# Substitutions in a minibinder against an ASCH domain-containing protein

The starting design is a helical minibinder of 93 residues that rests its second helix, nearby loops and parts of its third and fourth helices against an ASCH domain-containing protein from Rhodospirillales. All structures and binding effects described here are computed rather than measured.

Target sequence: MARTEDILISVHPRHVDSMLSGRKTVELRRRPLKLSAGCRVWIYCTLPRGSVEAIGVVAEVVAAAPSVIWRDYGEQCGITKAEFDAYYEGAGTAYVVVFSLVTKLPSTFALGEIRRHLASFQPPQFFKRLLADGPELNLFNSALPLPVAA

Starting design: MSKKKKEIKKEMKKLAKKIIEIGEKYIPGENAEILEKLISELERLAKRYGKKVGKEIEKKVEKLEEKFAYSNESSNFPIQLGNFALFLLEKEE

Folding the sequences together gives this model.
């Protein structure tokens, strides 16, 4: 059963920029993420920016051979064919998270700011689940507009 | 043990040591892509090495994912995985 908790992932600045520009609407992985449609994904942009900058909403999760993923999602990956092939060299399966929306946060959270509230906070190596009503999720949600505003 | 299986074992040991090294040396959050690739390669090689070893590595990765799912110490995941792989391979002679 897929989990519905928000998650946090770490993404390189180049790819965050591609997500926010709309050029990248899928996240590529070599191992599955246990996500379901509607799951919210918070995005930590790695150094040198070092901040939580965006939130995405999962539309679907797909697993297929890398050639099938390139055929169906290549123009949404935000990378070249050569980069894609290098990433999946030797892999029989590509795991893809398709976002319906990726939005820049109105207020971002630099790592130092997060640690002022949550002294032991560290960004995830792969992913981190954010407990419902937990301190991390409460902090990040404070950057979002009111539920009825868009 | 076949020559091919001995070569796969050798490569698995190299991957396990590299995974440990990254877990010990890298800044948390900055290693996601390389670690994911190396762990994926370890899982693939383990399956080619043997069904038992492949299943044990796969189960360990799943357990570590659950163990560290909410943790600020997720840098320990690669260290524990790599050490488990080395331990398992020593038992295989």
């Amino acid at each position: 059963m897929a989990r519905t908790e928000d998650i946090l992932i770490s993404v390189h600045p180049r790819h965050v920029d591609s997500m926010l520009s709309g050029r990248k609407t899928v996240e590529l992985r070599r191992r599955p993420l246990k996500l379901s449609a509607g799951c919210r994904v918070w995005i930590y942009c790695t150094l040198p920016r070092g901040s939580v900058e965006a939130i995405g909403v999962v539309a679907e999760v797909v697993a297929a051979a890398p050639s099938v993923i390139w055929r169906d999602y290549g123009e949404q990956c935000g990378i070249t064919k050569a980069e894609f092939d290098a990433y999946y060299e030797g892999a029989g399966t590509a795991y893809v998270v398709v976002f319906s929306l990726v939005t820049k946060l109105p207020s971002t959270f630099a790592l130092g700011e997060i640690r002022r509230h949550l002294a032991s906070f560290q960004p995830p190596q792969f992913f981190k689940r954010l407990l419902a009503d937990g301190p991390e999720l409460n902090l990040f949600n404070s950057a979002l507009p009111l539920p009825v505003a868009a | 043990m076949s020559k091919k299986k001995k070569e796969i074992k050798k490569e698995m040991k190299k991957l396990a040591k590299k995974i440990i090294e990254i877990g010990e040396k890298y800044i948390p959050g900055e290693n996601a892509e390389i670690l994911e690739k190396l762990i994926s390669e370890l899982e693939r090689l383990a399956k080619r090495y043997g069904k038992k070893v492949g299943k044990e590595i796969e189960k360990k990765v799943e357990k570590l994912e659950e163990k560290f799912a909410y943790s600020n110490e997720s840098s320990n995941f690669p260290i524990q995985l790599g050490n488990f792989a080395l331990f398992l391979l020593e038992k295989e002679e």

Helix 2 of the binder faces the target's arginine cluster, R29 to R31, while the loop after helix 3 and the start of helix 4 follow the target's S120 to R129 loop. Each step modifies the parent sequence, the best design so far. Substituted residues belong to the binder, and their contact partners to the target.

## G29->L/L35->Q/A69->E

G29 grazes target S10, T46 and P123 to Q125, L35 lies against Q125 and F126, and A69 pairs its backbone with R129. Our model estimates that these substitutions greatly diminish binding. No reliable pose emerges, so the cause is uncertain, although leucine may not fit the space around glycine.

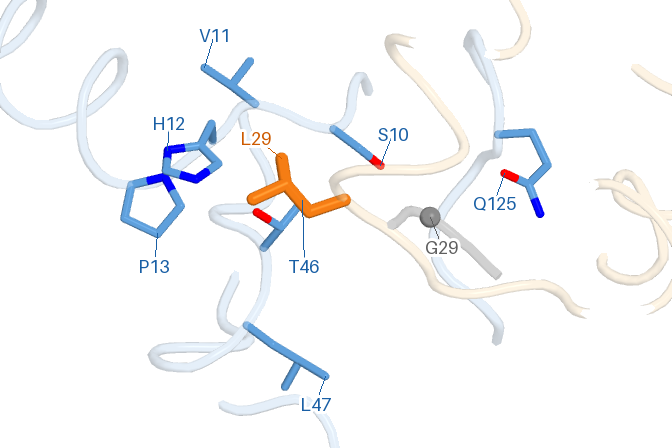
G29->L, overlaid on the parent's pose near target S10, T46 and Q125, with the old side chain gray, the new one orange and target residues blue. In every panel, a dashed line is a polar contact in that particular model; some don't hold up in repeat predictions, and the text doesn't count them.

## E36->F/Y70->K/F77->Y

E36 forms a salt bridge with target R29 and a hydrogen bond with Y87. Y70 hydrogen-bonds to E5 and rests on R129 and L131, while F77 contacts F126. Modelled with the target, this variant appears to be a far weaker binder. Its placement is unresolved, but phenylalanine cannot reproduce the polar contacts of E36, which may contribute.

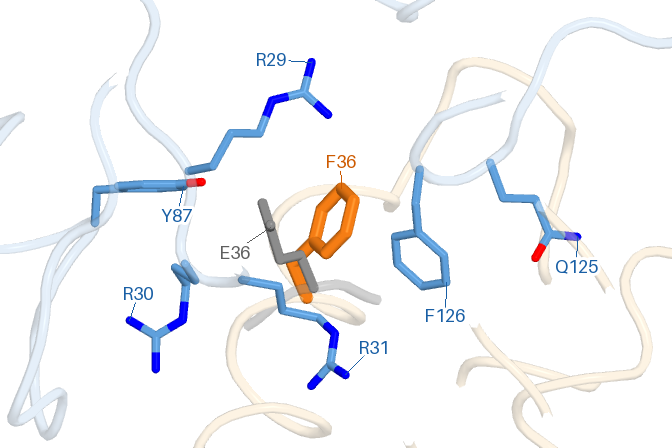
E36->F near target R29, R30 and Y87.

## I27->V/G29->L/A32->E/S71->V

All four positions touch the target lightly: I27 at L47 and Q125, G29 around P123 to Q125, A32 at S10, Q125 and F126, and S71 at K128. In predicted binding, the parent sequence holds a large advantage. Again no dependable pose forms. The recurrence of G29->L suggests crowding there, without isolating it as the cause.

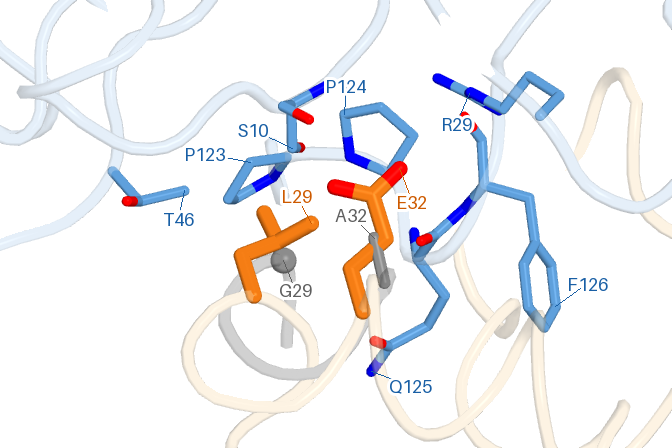
G29->L and A32->E, overlaid on the parent's pose near target S10, Q125 and F126.

## N31->Q/E66->Q/N72->W/S74->V

N72 hydrogen-bonds to target K128 and the backbone of S120 and Q122, and S74 to the backbone of Q125. N31 brushes Q125, and E66 has no stable partner. With these substitutions, predicted affinity drops sharply. Q31 bonds to Q125, and W72 lies against F121, Q122 and K128 and bonds to E136. These gains apparently cannot replace the backbone hydrogen bonds lost at positions 72 and 74.

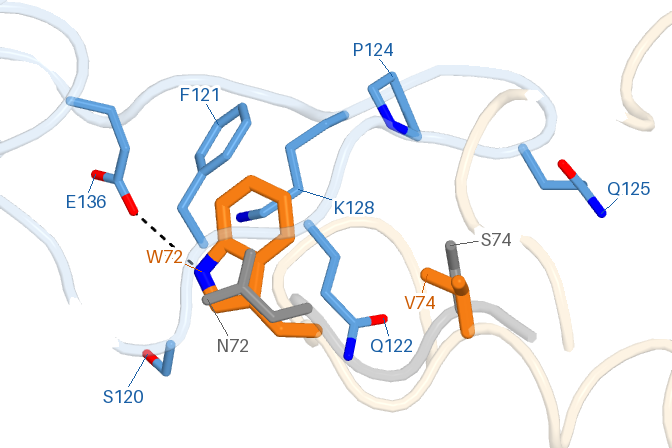
N72->W and S74->V beside target S120, Q122, Q125 and E136.

## E30->L/V61->A/A69->Q

E30 contacts target T46 and L47 and bonds to the L47 backbone, V61 grazes R31, and A69 pairs with R129. Predicted binding strength seems level with that of the parent sequence, which is retained. Q69 keeps the backbone pairing, adds a hydrogen bond to R129 and reaches F127, possibly offsetting the near withdrawal of L30 from the target.

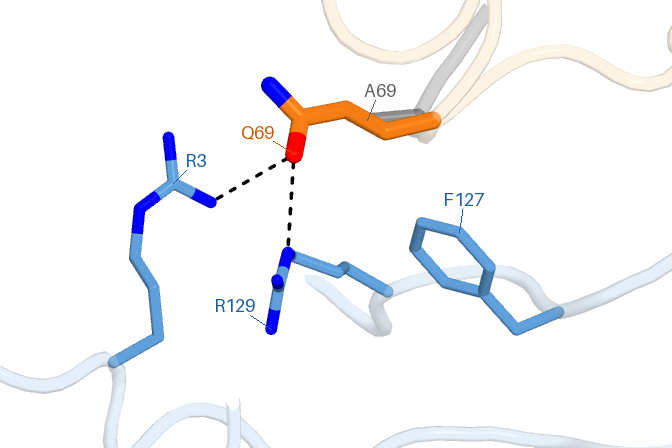
A69->Q beside target F127 and R129.

## E36->M/R44->K/F77->Y

E36 engages target R29 and Y87, R44 bonds to the G90 backbone, and F77 rests on F126. With this set included, the binder is expected to underperform the parent sequence. Y77 still meets F126, and M36 contacts R29 and F126, but the salt bridge and the bonds to Y87 and G90 disappear. Nonpolar contact seems a poor substitute on this polar face.

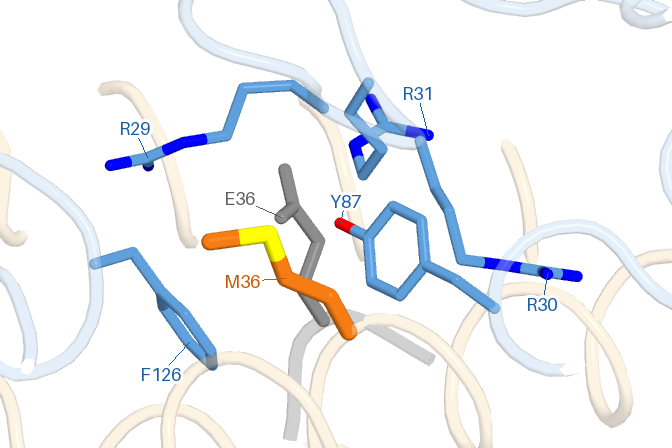
M36 from E36->M among target R29, Y87 and F126.

## V61->I/E65->M/S74->Q/P78->N

V61 lightly touches target R31, E65 forms a salt bridge with it, S74 bonds to the Q125 backbone, and P78 has no steady partner. Our model estimates that these substitutions boost binding, and the variant becomes the parent sequence.

I61 now rests against R31, and M65 against F126 and F127. Q74 contacts P124 and bonds to the backbone of both Q125 and F127, while N78 bonds to Q125. Binder E36 shifts its salt bridge from R29 to R30. Covering the aromatic rings while satisfying the neighbouring backbone plausibly outweighs the lost R31 salt bridge, though no single substitution can be credited.

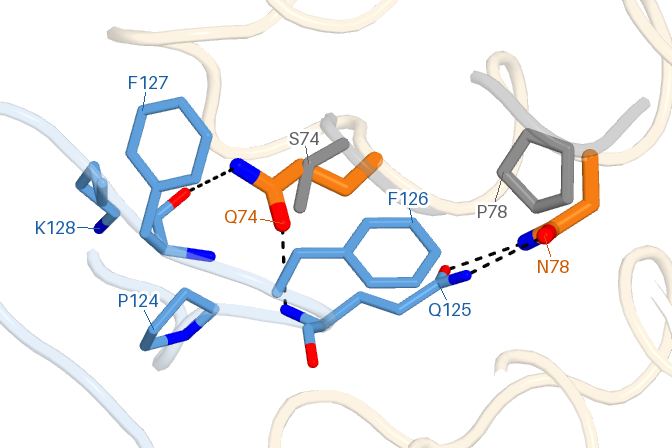
S74->Q and P78->N along target P124, Q125 and F127.

## E36->A/E66->R/N78->H

In the new parent, E36 engages target R30 and Y87, E66 pairs with K34, and N78 bonds to Q125. The modelled variant is seemingly a weaker binder. A36 only skims R30, R66 finds no stable partner, and H78 touches Q125 without a hydrogen bond. Removing acidic groups opposite a basic surface is a likely cost.

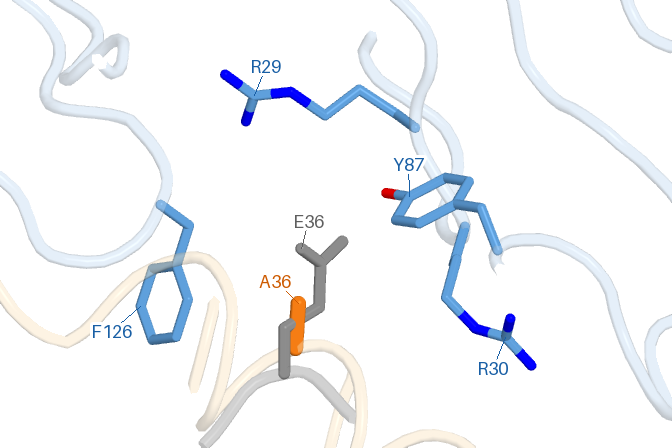
E36->A near target R29, R30 and Y87.

## S40->N/R48->K/F77->I

S40 now only brushes target R30, R48 has no steady contact, and F77 lies against F126. The predicted advantage goes to the variant, which is carried forward. N40 rests on R30 and hydrogen-bonds to R31, I77 keeps the F126 contact, and K48 remains unengaged. Binder E62 and M65 gain contacts with P32 and R31, respectively, although E36 loses its salt bridge. Asparagine's longer reach into the arginine cluster may help, and position 77 apparently needs no aromatic ring.

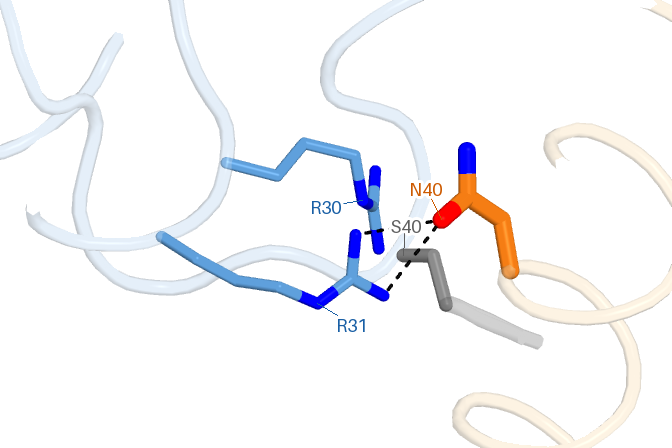
S40->N beside target R30 and R31.

## L38->K/S75->E/N76->L

None of these residues makes a lasting contact with the target. With the substitutions in place, predicted affinity is preserved, and the parent sequence stays. The replacements are equally unengaged, which probably explains the tolerance of changes in charge and polarity.

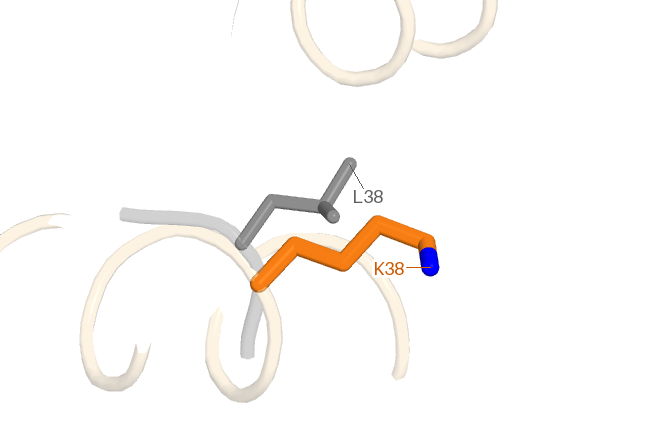
L38->K, with no target residue close enough to be drawn.

## E30->D/L35->P/I39->W/E66->D

E30 contacts target L47, L35 grazes Q125, I39 skims R31, Q125 and F126, and E66 now pairs with R129. Computed binding strength seems far lower than for the parent sequence. D66 switches to K34, and binder P28 and E62 lose contacts with P123 and P32, but the other substituted positions change little. These shifts hardly explain so large an effect; proline may distort helix 2.

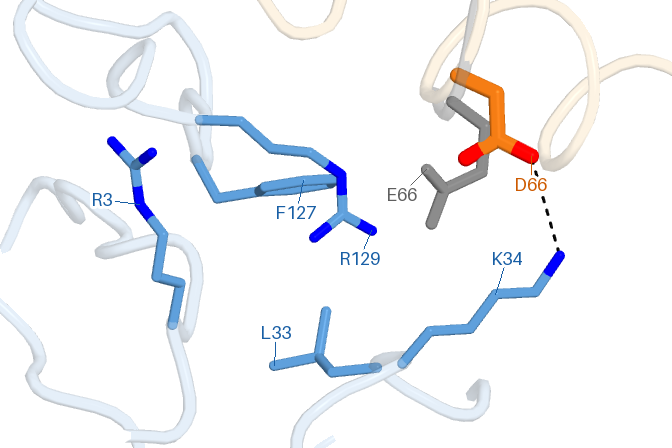
E66->D near target K34 and R129.

## P28->D/I61->Y/E62->V/A69->V

P28 rests on target Q122 and P123, I61 on R31, E62 on P32, and A69 on F127 and R129. Carrying these substitutions, the binder is expected to fall short of the parent sequence. Y61 and V69 keep their partners, but D28 moves to Y44 and L47, V62 disengages, and binder E66 loses its R129 salt bridge. These rearrangements may cost more than the new hydrogen bond from D28 to Y44 returns.

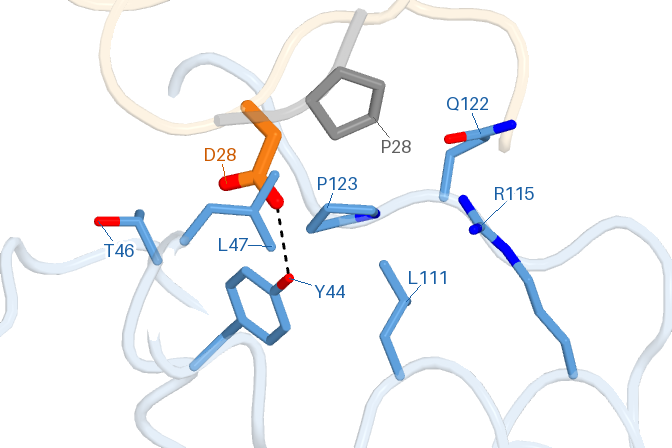
P28->D among target Y44, L47, Q122 and P123.

## K4->E/I27->P/K63->E

K4, I27 and K63 have no steady target contacts in the parent. Our model estimates that the substitutions improve binding, so all three are kept. P27 just reaches target Q122, binder P28 shifts to Q125, and binder E30 gains a hydrogen bond to Y44. Proline may preorganize the loop. E4 and E63 remain unengaged, though their negative charge could favor approach to this basic site.

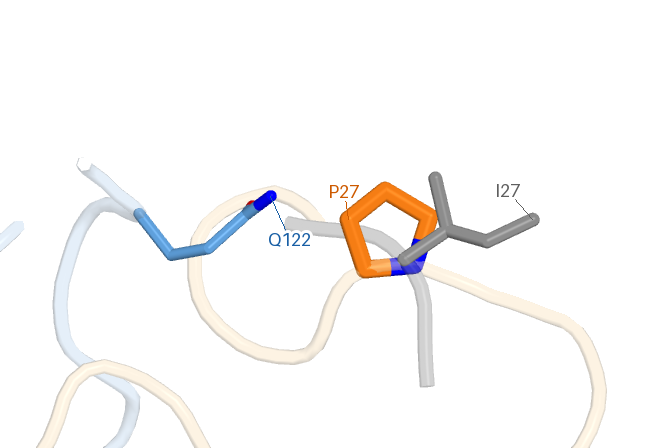
I27->P near target Q122.

## I61->V/Q74->P/I77->F/N78->P

I61 contacts target R31, Q74 bonds to the Q125 and F127 backbone, I77 meets F126, and N78 bonds to Q125. In the modelled complex, this variant looks a much weaker binder. V61 and F77 keep their partners, but neither proline forms a hydrogen bond, and binder N72 loses its hold on the S120 backbone and F121. Positions 61, 77 and 78 merely revert to starting residues, making P74, which cannot donate a hydrogen bond, a leading suspect.

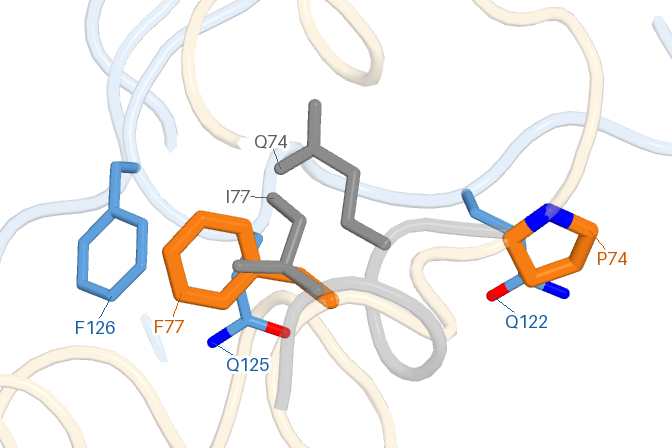
Q74->P and I77->F near target Q122, Q125 and F126, with the parent overlaid on the variant's pose.

## N40->G/I61->L/Q74->M

N40 now hydrogen-bonds to target R30, I61 rests on R31, and Q74 grips the Q125 and F127 backbone. The predicted comparison favors the parent sequence. L61 adds contact with F126, and M74 touches P124 and K128, but the hydrogen bonds at positions 40 and 74 vanish, as does that between binder E36 and Y87. Methionine resembles glutamine in size, so the amide itself probably matters; glycine may also loosen helix 2.

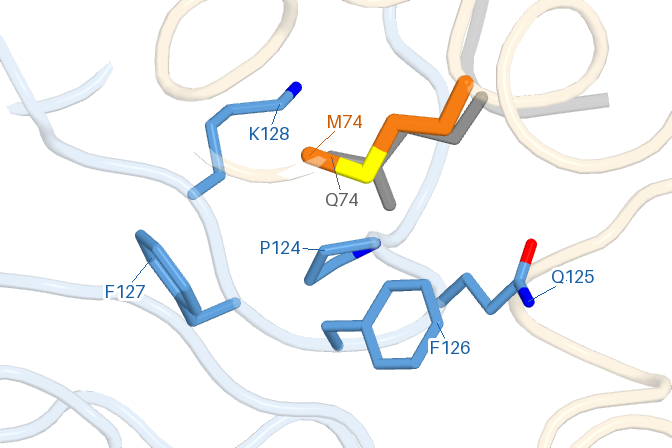
Q74->M beside target P124, Q125, F127 and K128.

## E33->Y/M65->W/E66->D/S71->E

E33 lies against target H12, M65 against R31, F126 and F127, E66 pairs with R129, and S71 grazes K128. With these substitutions, predicted affinity falls steeply. Y33 keeps H12, and W65 adds contacts with L33 and the P32 backbone, but D66 and E71 are unengaged. Binder A69, Y70 and N72 also lose contacts with R129, L131 and S120, respectively. Tryptophan may wedge this loop away, and aspartate seems too short for R129.

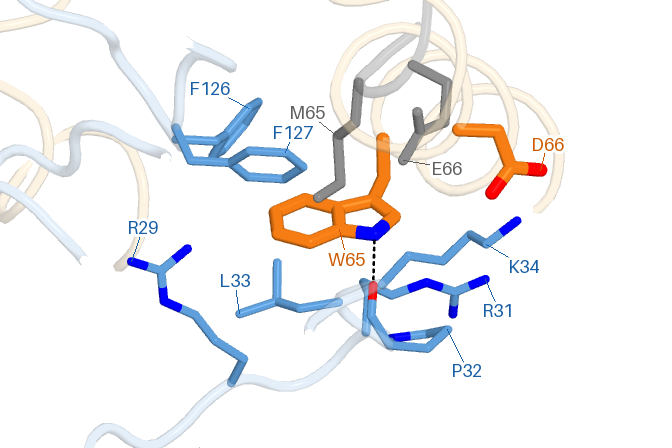
M65->W and E66->D near target P32, L33, F127 and R129.

## L35->I/M65->Y/Y70->R

L35 contacts target Q125, M65 covers R31, F126 and F127, and Y70 bonds to E5 while resting on R129 and L131. Predicted binding seems weaker than for the parent sequence. I35 and Y65 retain their partners. R70 forms a salt bridge with E5 but loses L131 and brings positive charge close to R129, a plausible penalty. Binder E30 also releases Y44.

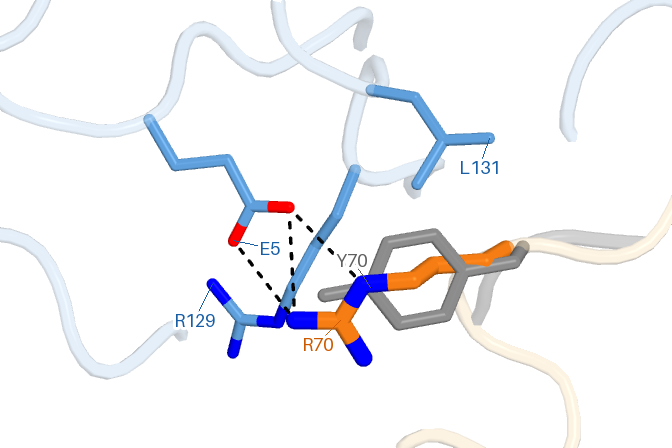
Y70->R among target E5, R129 and L131.

## E30->R/R44->K/E66->W/A69->R

E30 engages target Y44, T46 and L47, R44 rests on E89 and G90, and E66 and A69 both hold R129. With this set included, the binder is expected to trail the parent sequence by a wide margin. No trustworthy pose results. Removing acids and adding arginines opposite a basic surface could be responsible, as could the bulk of tryptophan.

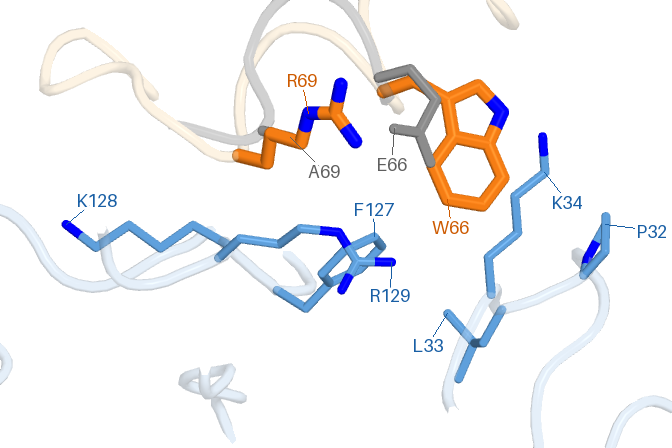
A69->R and E66->W near target K34, F127 and R129.

## The final design and what the target favors

The best design overall combines V61->I/E65->M/S74->Q/P78->N, S40->N/R48->K/F77->I and K4->E/I27->P/K63->E. It has a confidently modelled interface and is predicted to bind far better than the starting design.

Final design: MSKEKKEIKKEMKKLAKKIIEIGEKYPPGENAEILEKLINELERLAKKYGKKVGKEIEKKIEELMEKFAYSNEQSNINIQLGNFALFLLEKEE

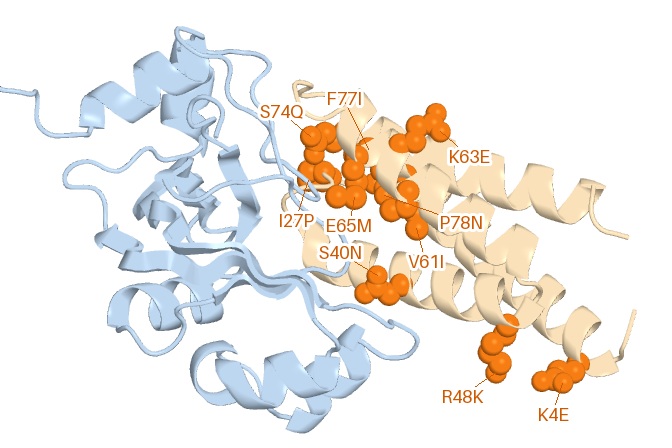
The whole final complex, with the target pale blue, the binder pale orange and side chains that differ from the start as orange spheres.

Because substitutions are tested in groups, individual preferences remain inferences. Along the target's S120 to R129 loop, the predictions favor amides at binder positions 72, 74 and 78, with N72 and Q74 bonding to exposed backbone and N78 to Q125. Moderately sized nonpolar residues suit the adjacent surface: I61 against R31, M65 over F126 and F127, and I77 against F126. Binder A69 pairs with the R129 backbone, and Y70 bridges E5 and L131.

Elsewhere the predictions favor acidic or polar partners: binder E43 for target R30 and R31, N40 for R30, E66 for R129, E36 for Y87, and E30 for Y44 and L47. They disfavor bulk at binder position 29, large aromatics at 65 and 72, proline at 35 or 74, added positive charge near target R129, and trading hydrogen bonds for nonpolar contact at 36 or 74.